User: What is the target, and where is the site?

Model: It is a bacterial HEAT repeat domain-containing protein, or possibly one domain of it. The site is mostly helical, mixing hydrophobic side chains with polar and acidic ones.

User: The binder is an antibody Fv, numbered sequentially along each chain.

Target: MPFLFGKKKPVSENETFVALMQLARRDPDFREQISAILSMDDFHRKSALNSITDNMRMQNAPKDLVRAMESLADDAVAERALELIKNAK

Starting design: VH: QVQLVQSGSELKKPGASVKVSCKASGYTFTSAAINWVRQAPGQGLEWMGWINTNTGKPTYAQGFTGRFVFSLDTSVSTAYLQISSLKAEDTAVYYCARIPEPSPTRLLPTHGMDVWGQGTTVTVSS VL: DIQMTQSPSTLSASVGDRVTITCRASQSIHIFVAWYQQKPGKAPKLLIYKASTLQSGVPSRFSGSGSGTEFTLTISSLQPDDFATYYCQQLLGVPLTFGQGTKLEIK

This is the structural model for those sequences.
Amino acid sequence: MPFLFGKKKPVSENETFVALMQLARRDPDFREQISAILSMDDFHRKSALNSITDNMRMQNAPKDLVRAMESLADDAVAERALELIKNAK
Amino acid sequence: QVQLVQSGSELKKPGASVKVSCKASGYTFTSAAINWVRQAPGQGLEWMGWINTNTGKPTYAQGFTGRFVFSLDTSVSTAYLQISSLKAEDTAVYYCARIPEPSPTRLLPTHGMDVWGQGTTVTVSS
Amino acid sequence: DIQMTQSPSTLSASVGDRVTITCRASQSIHIFVAWYQQKPGKAPKLLIYKASTLQSGVPSRFSGSGSGTEFTLTISSLQPDDFATYYCQQLLGVPLTFGQGTKLEIK
Repeated sequence: MPFLFGKKKPVSENETFVALMQLARRDPDFREQISAILSMDDFHRKSALNSITDNMRMQNAPKDLVRAMESLADDAVAERALELIKNAK
Repeated sequence: QVQLVQSGSELKKPGASVKVSCKASGYTFTSAAINWVRQAPGQGLEWMGWINTNTGKPTYAQGFTGRFVFSLDTSVSTAYLQISSLKAEDTAVYYCARIPEPSPTRLLPTHGMDVWGQGTTVTVSS
Repeated sequence: DIQMTQSPSTLSASVGDRVTITCRASQSIHIFVAWYQQKPGKAPKLLIYKASTLQSGVPSRFSGSGSGTEFTLTISSLQPDDFATYYCQQLLGVPLTFGQGTKLEIK
């Protein structure tokens, strides 16, 4: 079961979140886009994430990656992600 | 060689239906979403929505969730816009346009609409 | 929805002038804006994306700048072929809204 949606998916979610952060470190376009989203206030960030995940599904993005993006709706996850991206320069 | 070619102009009466086609060539049709854009006479551009060319899933802007239907025939690399129960206010030029943002790792269609169809004028008058 | 407001609505200028068209987003869109040129009876043509990246084949007299909520399109030395209507479009979130347009007319 996914950690974010119930009991125990910490390894899968951790692996997907780590992959997301590694992508942000090596892909300037991804980093630029995700940093912009994570810098929004909570209401607008959540609204933008809904639009982004719809676009990712339109481009046949991997389901695990879509779930990782959806996890950024959680305020604590979003704050941690932005911190990691800013420090990875 | 990359192009989108639309079907010809249509003259219709209120209450009729119209189906506009948008045929892609010169690129892999399923590598980009097809957008539909409306421009009423003397007015600006209005984004109507887009369709995922891999899944056929449409996304409509508010105001286009009723009488407007996006569809595909991938066997002929063609997208369609169907408008039912036509009203005079549907009189406009309708454009198709692609967004070349096909990568699962690109979150947003940030490269814009780089290829447009020539437009199809739909005129609705009694 | 994210609103895009262009100014001015109409701009009169002479060949050789430097012109600037402004687009304002109702919320931060970082650099996720595109600019289009449209001539009467023709489809729009992409000029600039990601605020400042020039589309292939577009003359270098066109440039874009800005981030956040304020964006500009600049034509450094206006040519006869540049008299057209210009649109910005935000690409951050659905719906992918356009500005209302700026008509650039010969003075």

How do they meet?

Model: Heavy-chain Leu107 in CDR-H3 nestles among the target's Phe30, Gln33, Ile52, Met56 and Met69, while the light chain reaches Asp29, Glu32, Ala36, Met40 and His44. All structures here are predicted, and all outcomes are computed from them rather than measured.

User: What happens with leucine in place of light-chain Phe32, in CDR-L1?

Model: Predicted affinity falls. The ring rests against target Gln33, but the leucine variant has no reliable pose, so the cause is uncertain.

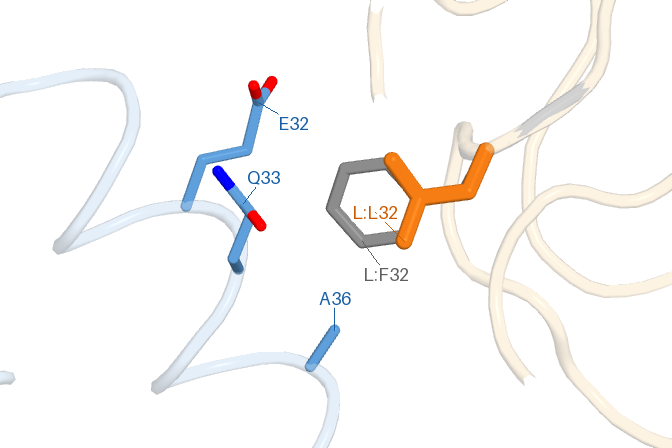
Leucine replacing light-chain Phe32, overlaid on the earlier pose near target Glu32, Gln33 and Ala36, with the old side chain gray, the new orange and target residues blue. Throughout, dashed lines are the polar contacts of just the one model drawn; only those that persist from model to model count as bonds in the text.

User: And tyrosine in place of heavy-chain Leu108, in CDR-H3?

Model: The calculation disfavors it. Leucine contacts target Gln33 and Ile52, with a backbone hydrogen bond to Gln33. The tyrosine variant cannot be placed with confidence, so there are no new contacts to interpret.

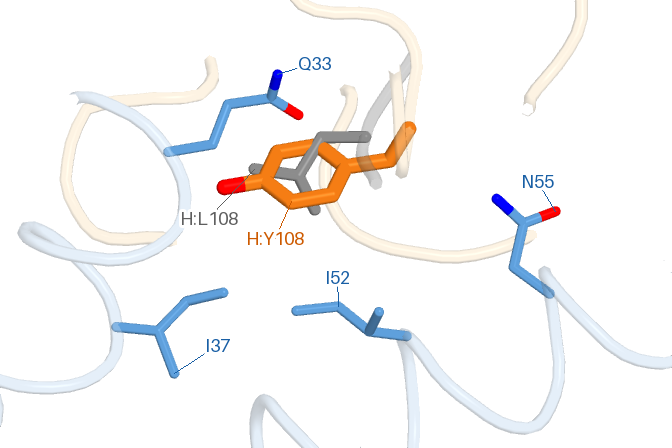
Tyrosine replacing heavy-chain Leu108, with target Gln33, Ile37, Ile52 and Asn55.

User: What about leucine in place of heavy-chain Pro102, in the same loop?

Model: Predicted affinity rises, making this the best design so far. Proline only grazes target Gln59, whereas leucine lies against Asn55 and Gln59, so its reach may help. Light-chain Lys50 also gains a salt bridge to target Glu32, while heavy-chain Trp50 and Asn52 lose contacts with target Asn55 and Met58, respectively.

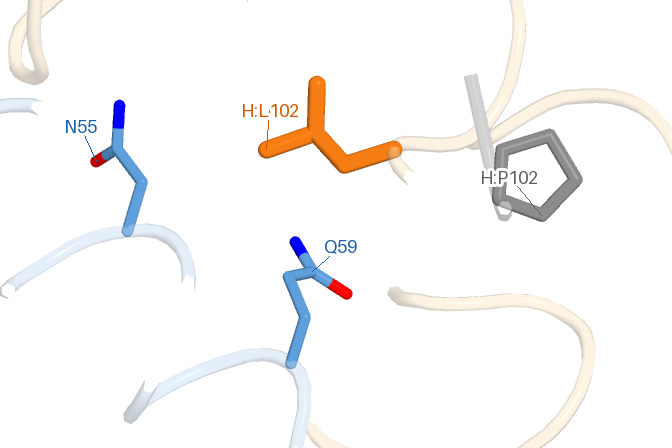
Leucine replacing heavy-chain Pro102, with target Asn55 and Gln59.

User: How does histidine fare in place of light-chain Leu92, in CDR-L3?

Model: Predicted affinity falls sharply. Leucine now sits against target Ala48, and a polar ring may suit that nonpolar spot poorly, though the variant's pose is too uncertain to tell.

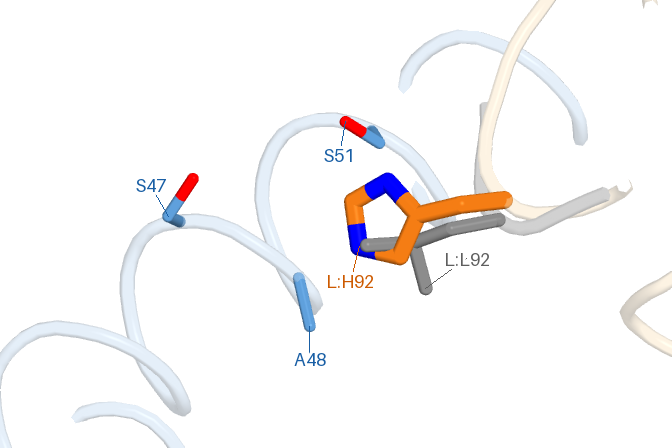
Histidine replacing light-chain Leu92, with target Ser47, Ala48 and Ser51.

User: And phenylalanine in place of that Leu92?

Model: It is predicted to be harmless, but is not kept. It retains target Ala48 and adds Met40, suggesting that histidine's trouble is polarity rather than ring shape.

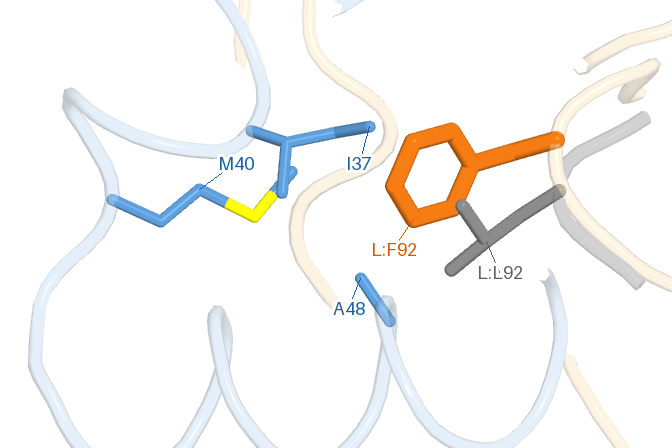
Phenylalanine replacing light-chain Leu92, with target Ile37, Met40 and Ala48.

User: What about isoleucine in place of light-chain Val94, also in CDR-L3?

Model: Predicted affinity holds steady, so valine stays. Valine brushes target Asn55 and isoleucine brushes Ser51, both marginal contacts. Heavy-chain Pro104 picks up target Ala61 without evident benefit.

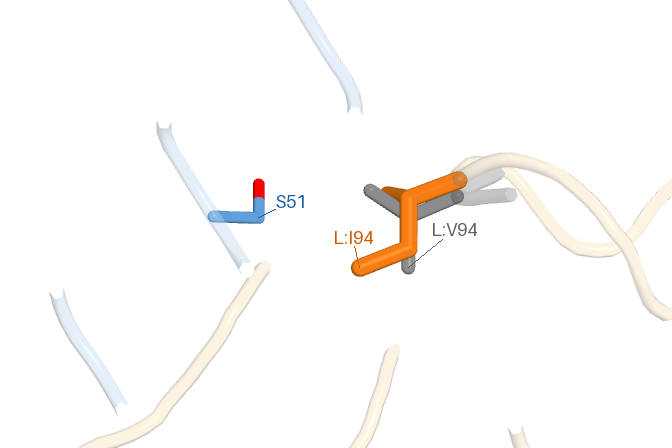
Isoleucine replacing light-chain Val94 near target Ser51, with the old binder overlaid on the new pose.

User: Suppose glutamine goes in place of heavy-chain Trp50, in CDR-H2, and tyrosine in place of light-chain Val94?

Model: The pair is computed to be neutral and is left behind. Neither tryptophan nor glutamine holds a steady contact here, and tyrosine merely skims target Ser51. Heavy-chain Pro104 again meets target Ala61.

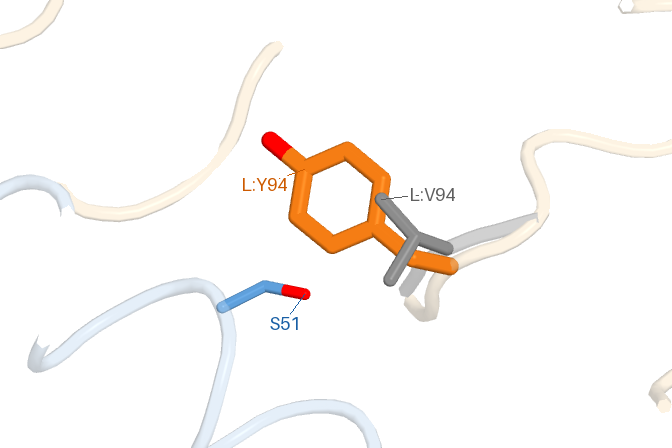
Tyrosine replacing light-chain Val94 near target Ser51, with the old binder overlaid on the new pose.

User: What does tyrosine do in place of heavy-chain Ala32, in CDR-H1?

Model: Predicted affinity increases greatly, and the swap is carried forward. The contacts do not explain it: neither residue steadily touches the target, and heavy-chain Leu107 even loses target Ile34. Tyrosine might brace the neighboring loops, but that is conjecture.

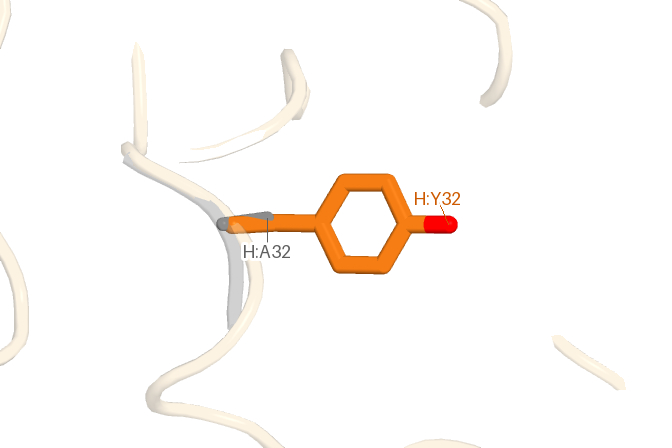
Tyrosine replacing heavy-chain Ala32, with the old binder overlaid on the new pose and no target residue close enough to draw.

User: How about phenylalanine in place of heavy-chain Leu108, with threonine in place of light-chain Pro95 in CDR-L3?

Model: The calculation favors the pair, and both join the best design so far. Phenylalanine stays against target Gln33, trades Ile52 for Ile37 and loses the backbone hydrogen bond. Light-chain position 95 makes no steady contact either way. Elsewhere, heavy-chain Leu102 and Thr110 gain contacts with target Asn55 and Gln33, and light-chain Gln27 gains Met40 but loses its hydrogen bond to His44. A nonpolar ring plausibly suits Ile37, but neither swap can be credited alone.

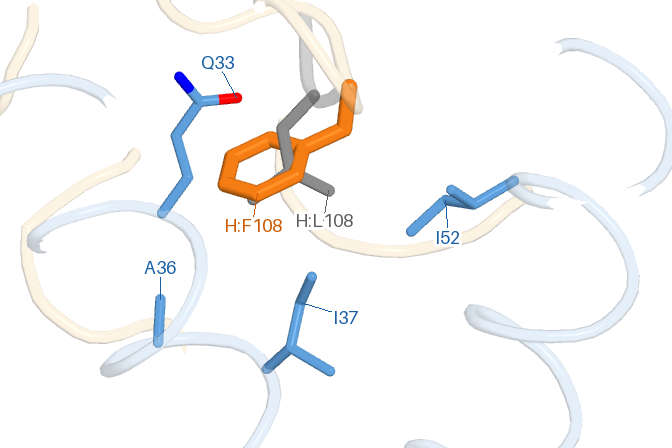
Phenylalanine replacing heavy-chain Leu108, with target Gln33, Ala36, Ile37 and Ile52.

User: And asparagine in place of heavy-chain Thr110, in CDR-H3, with tyrosine in place of light-chain Gln27, in CDR-L1?

Model: Together they are computed to be unfavorable. Threonine leans on target Gln33, while asparagine only grazes it and Asp29. Tyrosine keeps target His44 but loses glutamine's Met40 contact and hydrogen bond to the Asp41 backbone. Light-chain Leu92 and Val94 also lose contacts, though heavy-chain Phe108 gains a backbone hydrogen bond. Either swap could be responsible.

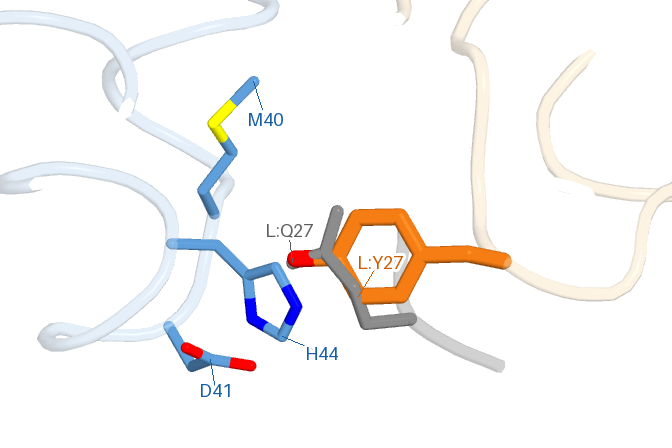
Tyrosine replacing light-chain Gln27, with target Met40, Asp41 and His44.

User: What about asparagine in place of heavy-chain Phe108?

Model: Predicted affinity decreases. Asparagine makes the backbone hydrogen bond to target Gln33 but gives up the ring's packing against Gln33 and Ile37. Heavy-chain Leu107 takes over Ile37, and Leu102 loses target Asn55. Nonpolar packing seems to matter more here than that bond.

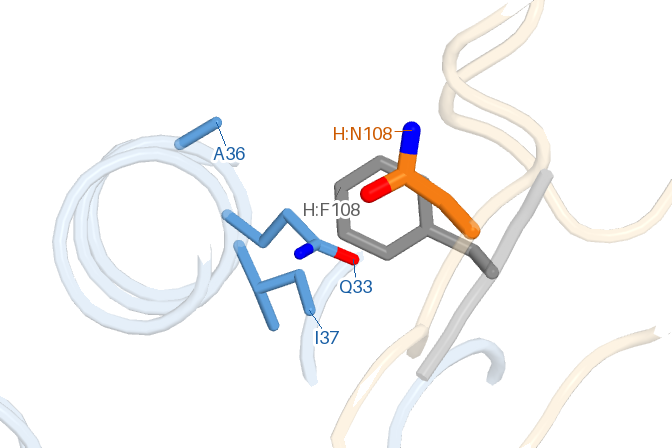
Asparagine replacing heavy-chain Phe108, with target Gln33, Ala36 and Ile37.

User: And glutamine in place of light-chain Val94?

Model: It is predicted to be harmful. Both residues contact target Ser51, so the local contacts offer little explanation. Light-chain Gln27 does shift, losing target Met40 and Asp41 while hydrogen-bonding to His44.

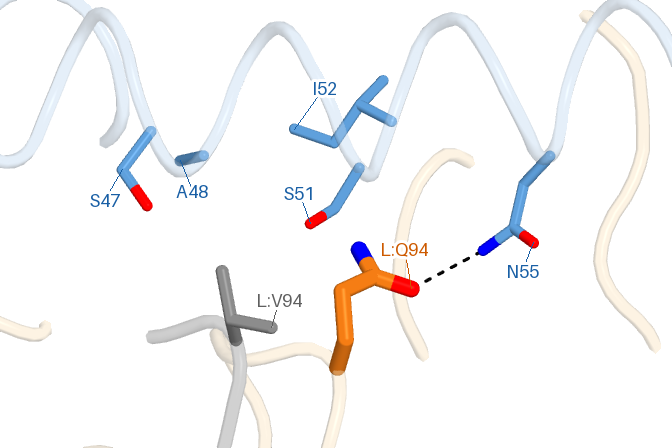
Glutamine replacing light-chain Val94, with target Ser47, Ala48, Ser51, Ile52 and Asn55.

User: How does valine fare in place of light-chain Phe32?

Model: Predicted affinity hardly changes, and phenylalanine stays. The ring covers target Glu32, Gln33 and Ala36, while valine just reaches Ala36. Light-chain Val94 loses target Ser51, but new contacts may compensate: light-chain Ser28 hydrogen-bonds to target Ser39, and heavy-chain Leu107 meets Gln33. The ring thus looks dispensable here, despite leucine's result in the starting design.

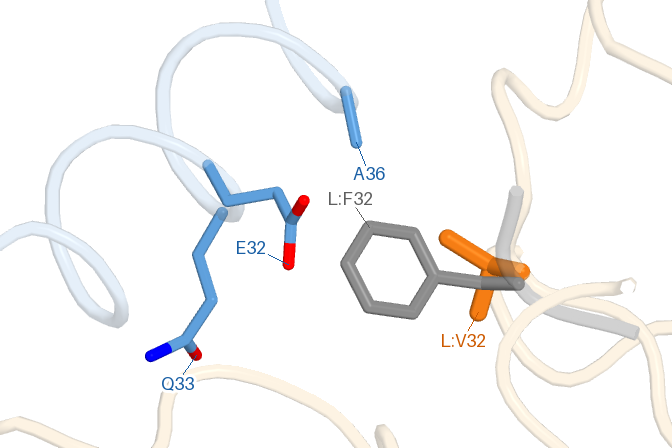
Valine replacing light-chain Phe32, with target Glu32, Gln33 and Ala36.

User: What about isoleucine in place of heavy-chain Arg106, in CDR-H3, with glycine in place of light-chain Gln27?

Model: The pair is computed to be favorable, and both are kept. Isoleucine, like arginine, only skims target Gln33. Glycine gives up Met40, His44 and the hydrogen bond to Asp41, which it merely brushes. Heavy-chain Leu107 gains target Gln33 and light-chain Val94 gains Ser47, so the loops may settle better, though the swaps' effects cannot be separated.

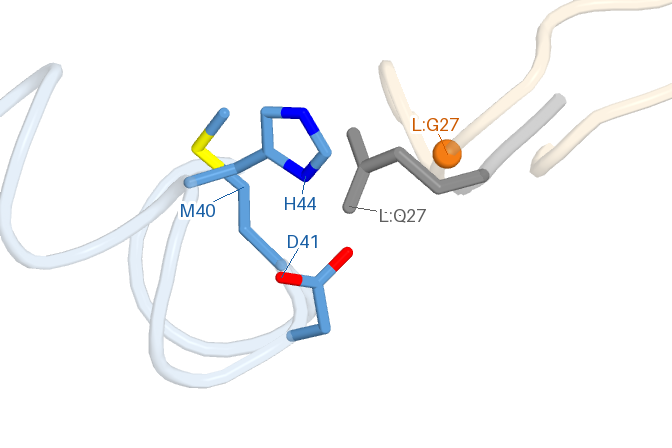
Glycine replacing light-chain Gln27, with target Met40, Asp41 and His44.

User: And phenylalanine in place of heavy-chain Leu102?

Model: The calculation disfavors it. The ring adds target Gln59 to leucine's Asn55 contact, but heavy-chain Pro104 loses target Ala61. Its bulk may displace the loop.

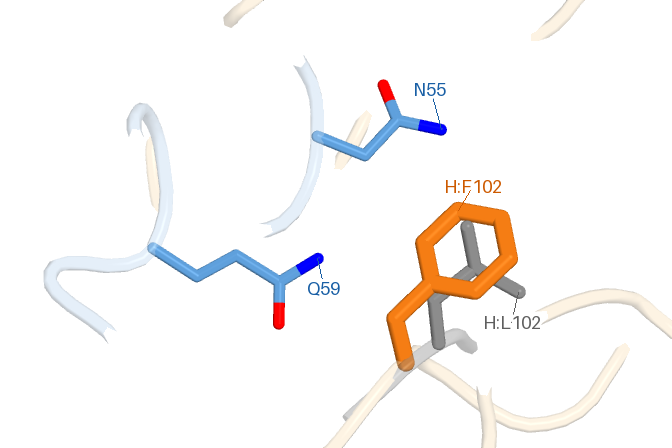
Phenylalanine replacing heavy-chain Leu102, with target Asn55 and Gln59.

User: Which design is best overall?

Model: The one with heavy-chain Tyr32, Leu102, Ile106 and Phe108, and light-chain Gly27 and Thr95. Its predicted affinity is far above the start's, and its interface is modelled confidently.

Final design: VH: QVQLVQSGSELKKPGASVKVSCKASGYTFTSYAINWVRQAPGQGLEWMGWINTNTGKPTYAQGFTGRFVFSLDTSVSTAYLQISSLKAEDTAVYYCARIPELSPTILFPTHGMDVWGQGTTVTVSS VL: DIQMTQSPSTLSASVGDRVTITCRASGSIHIFVAWYQQKPGKAPKLLIYKASTLQSGVPSRFSGSGSGTEFTLTISSLQPDDFATYYCQQLLGVTLTFGQGTKLEIK

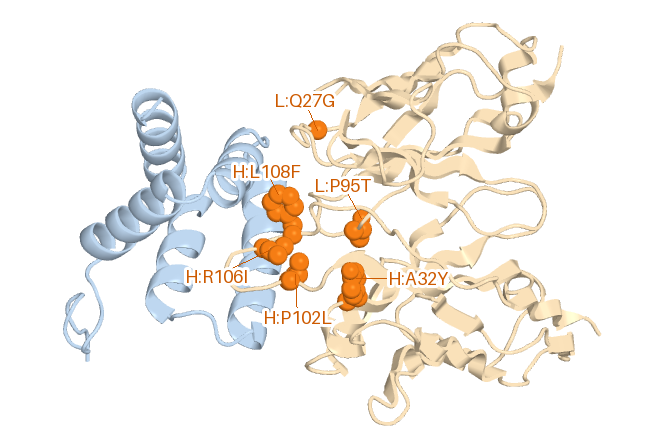
The final complex, with the target pale blue, the binder pale orange and side chains that differ from the start as orange spheres.

User: So what does this target want from a binder?

Model: The predictions favor a largely nonpolar CDR-H3. Heavy-chain Leu107, never varied, sits among target Phe30, Ile52, Met56 and Met69, and both it and Thr105 make backbone hydrogen bonds to Gln33. Phenylalanine suits heavy-chain position 108 beside target Ile37, and leucine suits 102 beside Asn55. Heavy-chain Tyr32 is strongly favored without any steady target contact.

In the light chain, the predictions favor leucine or phenylalanine at 92, near target Met40, and retain Val94 against Ser47 and Ser51, plus Lys50 paired with Glu32. They argue against histidine at light-chain 92, glutamine at 94 and leucine at 32, and against phenylalanine at heavy-chain 102 and asparagine or tyrosine at 108, though the histidine, leucine and tyrosine verdicts rest on uncertain poses.